The target is the B5 domain of the phenylalanine--tRNA ligase beta subunit from Wolbachia sp. subsp. Brugia malayi.

Target sequence: EADTKVSFDYQDVNKFGSVSVLPDEMFDILTKLGFSTDKKTENNWNVKVPSWRSDVTIPADLVEEVVRIYGYDKIKE

Starting antibody Fv, with its heavy and light chains each numbered sequentially: VH: QITLKESGPTLVKPTQTLTLTCTVSGFSLRKSGVHWIRQPPGKALEWLGVIYTTRYNYYNAAFMSRLTITKDNSKNQVVLTMNNMDPVDTATYYCARQDPNSDSFDYWGQGTLVTVSS VL: DIQMTQSPSSLSASVGDRVTITCKASQDIDDFLAWYQQKPGKAPKLLIYDASNRATGVPDRFSGSGYGTDFTFTISSLQPEDIATYFCQQYYDTPYTFGQGTKLEIK

The predicted pose of the binder on its target:
Amino acid sequence: EADTKVSFDYQDVNKFGSVSVLPDEMFDILTKLGFSTDKKTENNWNVKVPSWRSDVTIPADLVEEVVRIYGYDKIKE
Amino acid sequence: QITLKESGPTLVKPTQTLTLTCTVSGFSLRKSGVHWIRQPPGKALEWLGVIYTTRYNYYNAAFMSRLTITKDNSKNQVVLTMNNMDPVDTATYYCARQDPNSDSFDYWGQGTLVTVSS
Amino acid sequence: DIQMTQSPSSLSASVGDRVTITCKASQDIDDFLAWYQQKPGKAPKLLIYDASNRATGVPDRFSGSGYGTDFTFTISSLQPEDIATYFCQQYYDTPYTFGQGTKLEIK
């Protein structure tokens, strides 16, 4: 199966997720989850999706992953 | 088999609102971006926008003041609404699926010509 | 907006010829570029993505190359069924933009 790559504006995490996550935190969350993230432009990231994550195919899926992990971490703290 | 098909009026008058429907088959709107692109006669294609979810869309800034893209996953439809049509908006309008490997477009509808004239 | 300038705007070639079409971006777009074929009255068909990757089912006579601002699309041996308009698209940054197209005819 071909690699799934998803480009998204990382600012969309805060815009559409109604949160306040720092870009470095977003990057760390995605890395921890097994995504390989490359910066495409200043605000746009190109994300290679792990083969076991067939549920991640569009930018909104990446936003949801960041928001979910960020919210969970916040509860623990 | 993946298909997309545009439907709607082929003639609108200046200042009227255009509504086009893209009906899709063979893939999930929940998992795919659908774009609208148009081609004015004799000119290059122009990207209008994309919808991923009901809350997650991007519009070309040149059109965003009068452009809305919505979708209904249960009906397999994506709807383009463009207000205040002008003769310069005469074009063939396409919907297209975003390729899973890139932000290119792997499947396109056949297109529908919309003429704007009084 | 990133402008895509395509050349030539039209060309005629014979069956078996090597055909080359170029696309130049107004700024560096890395390899975020696609090539499409559109036959008269038909939907566009994706041929090449990421500048050089053939889409599934595309014959290997079609190829692409380039990085940065200058991109080349090549048909190694022109076939009669290749009569079409060919155009490039950048997807480095929104709004995504297209070349004006190259109309290819067979002599």

Every structure and effect described here is a computed prediction, not a measurement.

## Design 1: heavy 55 and 101

Heavy Arg55 hydrogen-bonds to the backbone of target Phe16, while heavy Asn101 only brushes target Ala2, Asp3 and Lys5. How would you characterise the effect of phenylalanine in place of Arg55 and histidine in place of Asn101?

Predicted binding improves, and this design becomes the template. Phe55 only grazes target Phe16, but His101 rests against target Ala2 and hydrogen-bonds to the backbone of Asp3. These contacts suggest that histidine fits better, though the substitutions are not tested separately.

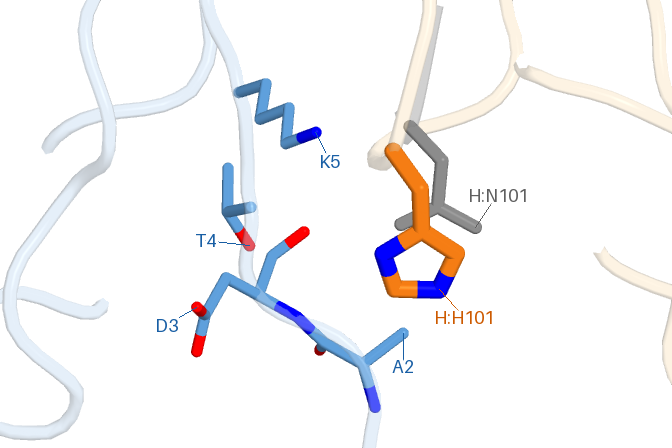
Histidine (orange) in place of heavy Asn101 (gray), with target Ala2, Asp3, Thr4 and Lys5 (blue). In every panel, a dashed line is a polar contact in that particular model; the text counts only contacts that most of the models share.

## Design 2: heavy 56 and 103

Heavy Tyr56 hydrogen-bonds to target Asp12 and lies against Phe16, Pro59, Ala60 and Val63. Heavy Asp103 now only skims target Ser7 and Lys40. Could aspartate in place of Tyr56 and proline in place of Asp103 cost the binder some grip?

No, the predicted grip tightens, and both enter the template. Their own contacts hardly explain this: Asp56 sits near the like-charged target Asp12, and Pro103 scarcely reaches target Lys5 and Ser7. The gain may come from a shift in pose, which settles heavy Phe55 onto target Phe16 and heavy Tyr58 onto target Phe8 and the Asp9 backbone.

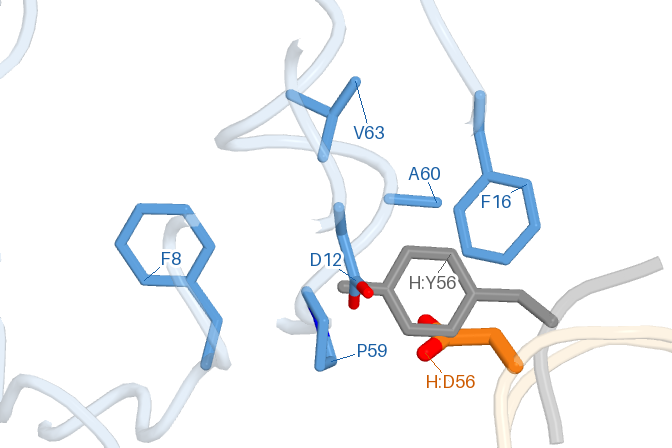
Aspartate in place of heavy Tyr56, with target Phe8, Asp12, Phe16 and Pro59.

## Design 3: heavy 56 and 101

Heavy Asp56 lies near target Asp12, and heavy His101 now shares a backbone hydrogen bond with target Lys5. What would you expect from tyrosine in place of each?

Expect weaker binding, so the template stays. Tyr56 covers target Asp12, Phe16, Ala60 and Val63, while Tyr101 keeps the backbone bond and meets target Thr4. Packing is lost elsewhere, at target Lys5, Asn43 and Lys48, which may outweigh these gains.

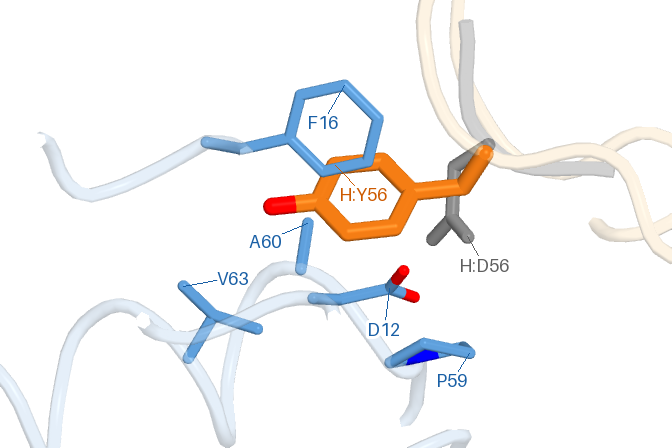
Tyrosine in place of heavy Asp56, with target Asp12, Phe16, Ala60 and Val63.

## Design 4: heavy 101

Heavy His101 holds target Lys5 backbone to backbone. Does tyrosine in place of His101, on its own, hurt binding?

Yes, predicted binding suffers badly, and the substitution is dropped. The binder can no longer be placed reliably, so contacts offer no explanation. The larger ring may suit this loop poorly, though the milder loss alongside heavy Tyr56 suggests that context matters.

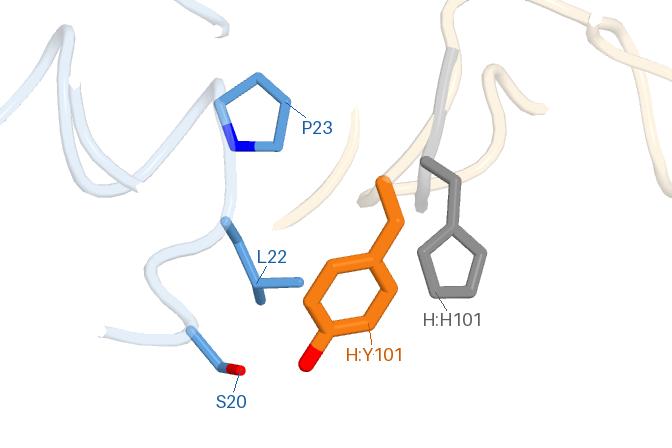
Tyrosine in place of heavy His101, with the old binder laid onto the new pose and target Ser20, Leu22 and Pro23 drawn.

## Design 5: heavy 56

Heavy Asp56 faces the like charge of target Asp12. What is the effect of tyrosine in place of Asp56 alone?

Predicted binding suffers, and aspartate stays. Tyr56 regains its hydrogen bond to target Asp12 and all its original packing. However, heavy Phe55 loses its packing against target Phe16, as do heavy Ser102 against target Lys5 and light Phe32 against target Lys48. A short side chain here may let the other loops seat better.

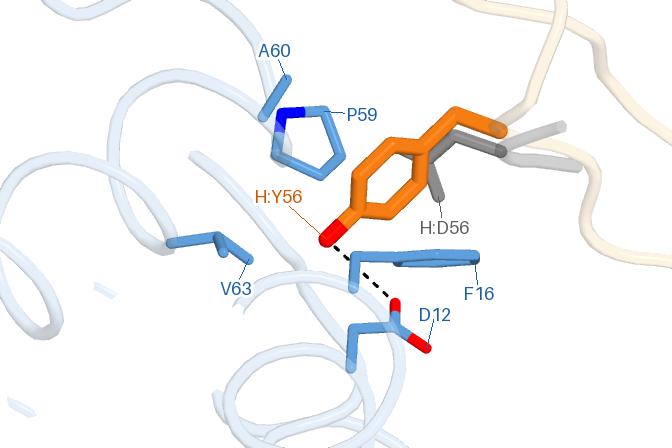
Tyrosine in place of heavy Asp56, with target Asp12, Phe16, Pro59, Ala60 and Val63.

## Design 6: heavy 103

Heavy Pro103 makes only glancing contact with target Lys5 and Ser7. Could aspartate in place of Pro103 loosen the binder's grip?

Yes, the predicted grip loosens greatly, and proline is kept. No dependable binding arrangement emerges. Since proline touches so little, its value may lie in restricting the backbone and shaping the third heavy-chain loop.

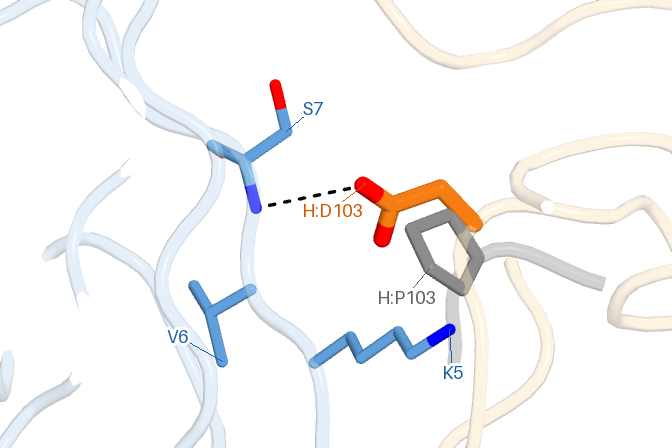
Aspartate in place of heavy Pro103, with target Lys5, Val6 and Ser7.

## Design 7: heavy 58 and light 92

Heavy Tyr58 lies against target Phe8, Asp9 and Pro59, hydrogen-bonding to Asp12 and the Asp9 backbone. Light Tyr92 touches target Thr41 and hydrogen-bonds to Asp38 and, through its own backbone, Asn46. What would you expect from asparagine in place of Tyr58 and serine in place of Tyr92?

Expect much weaker binding, and neither is kept. Asn58 finds no lasting contact, while Ser92 bonds to target Ser7, Asn44 and Asn46 in a shifted pose. Asparagine probably lacks the reach and surface of Tyr58, although either substitution could contribute.

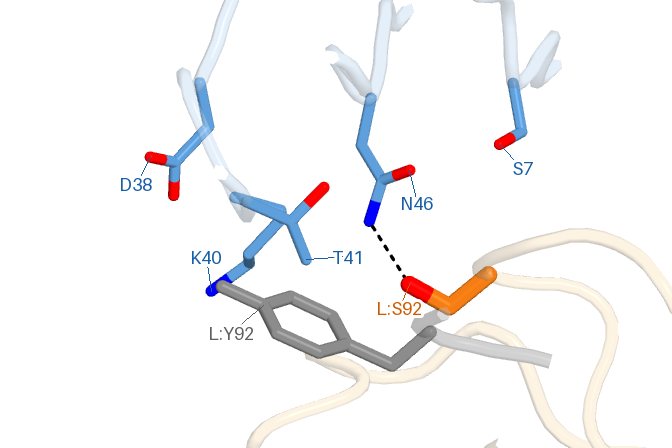
Serine in place of light Tyr92, with target Ser7, Asp38, Thr41 and Asn46.

## Design 8: light 32

Light Phe32 nestles against target Lys5, Asn46 and Lys48. Does tyrosine in place of Phe32 hurt binding?

Yes, predicted binding falls sharply, and the template stands. The pose is too uncertain to show why. One possibility is that the added hydroxyl lands where it has no hydrogen-bond partner.

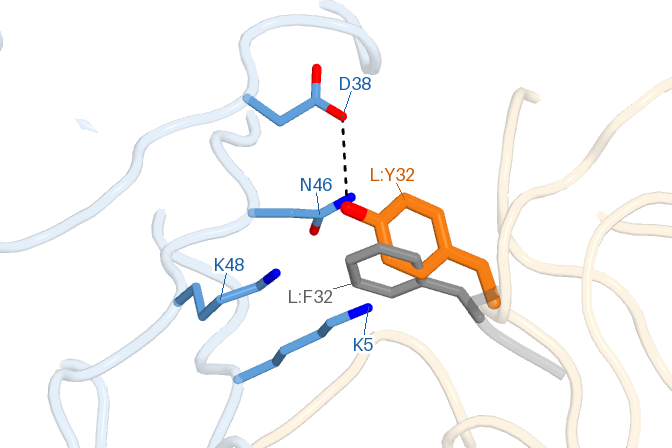
Tyrosine in place of light Phe32, with target Lys5, Asp38, Asn46 and Lys48.

## Design 9: heavy 55 and 99

Heavy Phe55 leans on target Phe16, while heavy Asp99 has no consistent target contact. How would you characterise arginine in place of Phe55 together with asparagine in place of Asp99?

Predicted binding is about the same, so the template is retained. Arg55 also leans on target Phe16, and Asn99 remains unengaged. Arginine's long chain and flat tip can plausibly stand in for a ring.

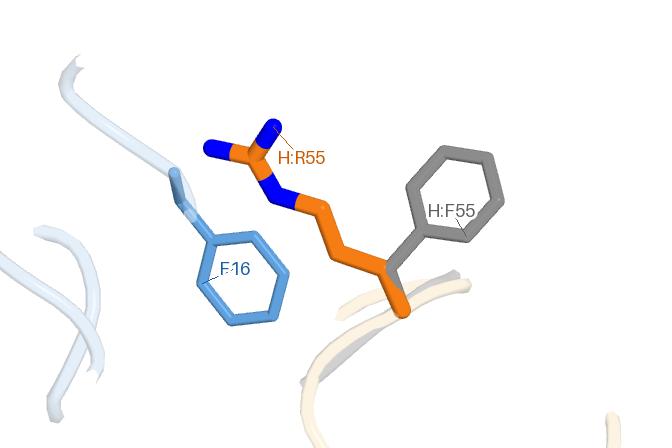
Arginine in place of heavy Phe55, with target Phe16.

## Design 10: heavy 55 and 101

Heavy Phe55 contacts target Phe16, and heavy His101 pairs with the backbone of target Lys5. Could arginine in place of Phe55 and asparagine in place of His101 cost some grip?

Yes, much of the predicted grip goes, leaving no trustworthy pose, and both are discarded. Because Arg55 is tolerated in the previous design, losing histidine is the likelier cause, although this pair does not isolate it.

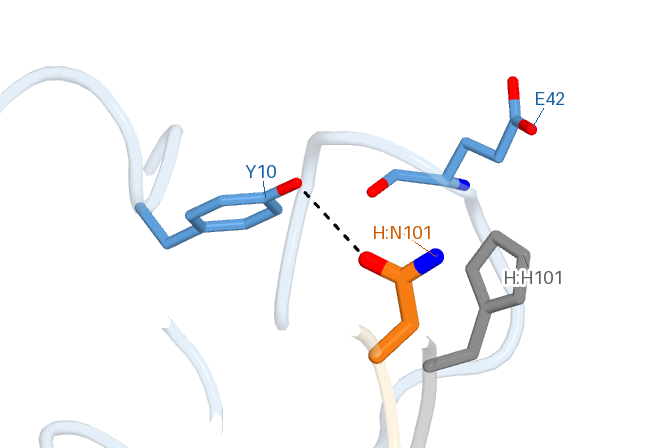
Asparagine in place of heavy His101, with the old binder laid onto the new pose and target Tyr10 and Glu42 drawn.

## Design 11: heavy 99 and 101

Heavy Asp99 has no regular partner on the target, and heavy His101 bonds through its backbone to target Lys5. What would you expect from glycine in place of each?

Expect weaker binding, which leaves the template as it is. Gly99 stays unengaged and Gly101 keeps the backbone bond, but packing elsewhere against target Lys5, Asn43 and Lys48 is lost. Two glycines may make the loop too flexible.

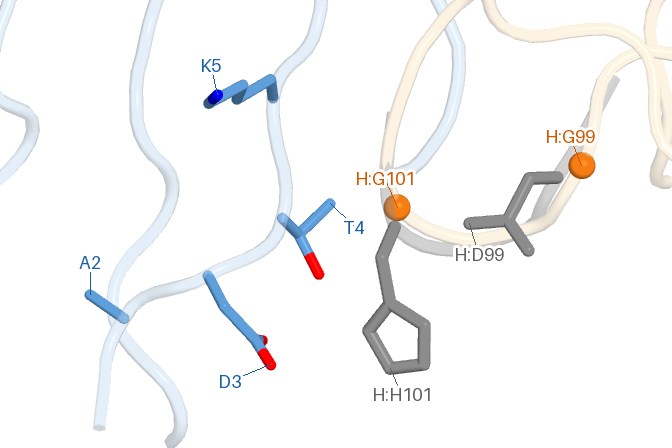
Glycine in place of heavy Asp99 and His101, with target Ala2, Asp3, Thr4 and Lys5.

## Design 12: light 32

Light Phe32 sits against target Lys5, Asn46 and Lys48. Does tryptophan in place of Phe32 hurt binding?

No, it is predicted to help slightly, and it joins the template. Trp32 covers target Lys5 and Asn46, and heavy Pro103 now presses on that lysine too. The broad ring may suit lysine's hydrocarbon stem, while lost packing at target Lys48, Phe8 and Asp38 may limit the gain. Bulk alone therefore seems unlikely to explain the tyrosine result.

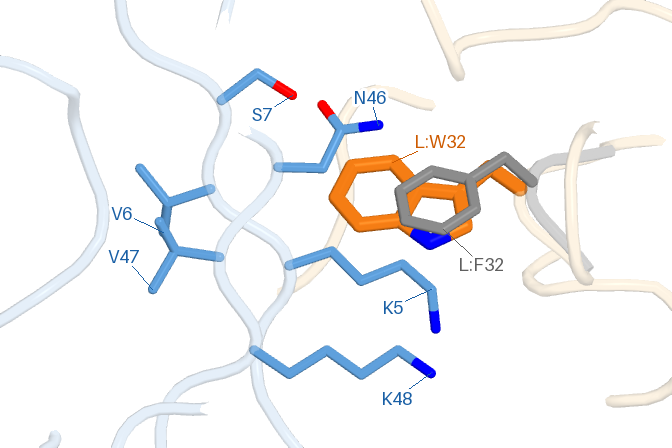
Tryptophan in place of light Phe32, with target Lys5, Ser7, Asn46 and Lys48.

## Design 13: light 30

Light Asp30 lies close to the like-charged target Asp38. What is the effect of lysine in place of Asp30?

Predicted binding is essentially unaltered, and aspartate remains. Lys30 removes the like-charge pairing but hardly reaches target Asp38, and a new salt bridge from light Asp93 to target Lys40 brings no clear benefit. The original repulsion may simply be mild.

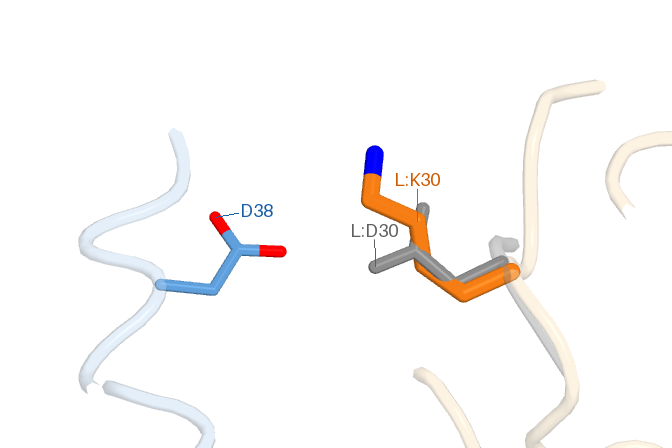
Lysine in place of light Asp30, with target Asp38.

## Design 14: light 92

Light Tyr92 rests on target Thr41 and hydrogen-bonds to Asp38 and, through its own backbone, Asn46. Could serine in place of Tyr92 alone cost some grip?

No, the predicted grip stays about as before, and the template is unchanged. Ser92 keeps the backbone bond and adds a side-chain bond to target Asn46, perhaps offsetting the lost contacts. This points to heavy Asn58 as the likelier problem in design 7, though the templates differ at light 32.

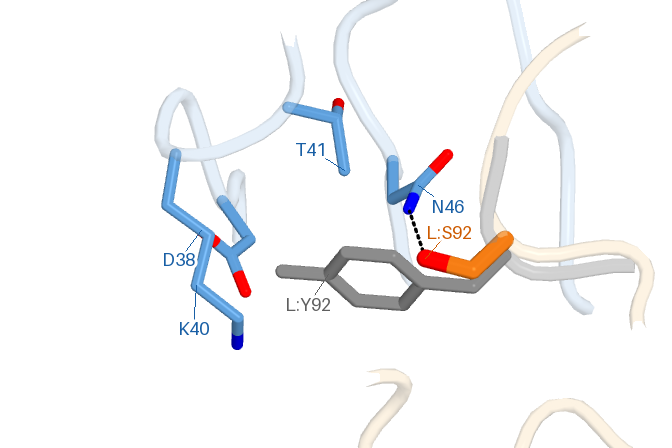
Serine in place of light Tyr92, with target Asp38, Lys40, Thr41 and Asn46.

## What the predictions favor

The best design is design 12, carrying heavy Phe55, Asp56, His101 and Pro103 and light Trp32. It is predicted to bind far better than the starting antibody, with moderate confidence in the modelled interface.

Final sequence: VH: QITLKESGPTLVKPTQTLTLTCTVSGFSLRKSGVHWIRQPPGKALEWLGVIYTTFDNYYNAAFMSRLTITKDNSKNQVVLTMNNMDPVDTATYYCARQDPHSPSFDYWGQGTLVTVSS VL: DIQMTQSPSSLSASVGDRVTITCKASQDIDDWLAWYQQKPGKAPKLLIYDASNRATGVPDRFSGSGYGTDFTFTISSLQPEDIATYFCQQYYDTPYTFGQGTKLEIK

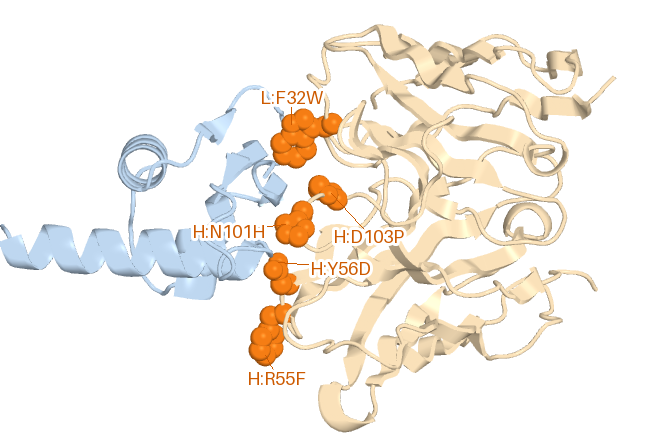
The final complex, with the target pale blue, the binder pale orange and the side chains that differ from the start as orange spheres.

The predictions favor surrounding target Lys5, with salt bridges from light Asp31 and Asp50, packing from light Trp32 and heavy Pro103, and a backbone bond from heavy His101. Heavy-chain aromatics hold another patch: Tyr52 meets target Ile58 and Pro59, Phe55 meets target Phe16, and Tyr58 bonds to target Asp9 and Asp12. Light residues 92 to 94 add hydrogen bonds to target Asp38, Asn43 and Asn46.

There appears to be room for arginine at heavy 55, lysine at light 30 and serine at light 92. The predictions favor keeping histidine at heavy 101, proline at heavy 103 and probably tyrosine at heavy 58. They disfavor tyrosine at light 32, paired glycines at heavy 99 and 101, and tyrosine at heavy 56, where the shorter aspartate fares better despite its like-charged neighbor.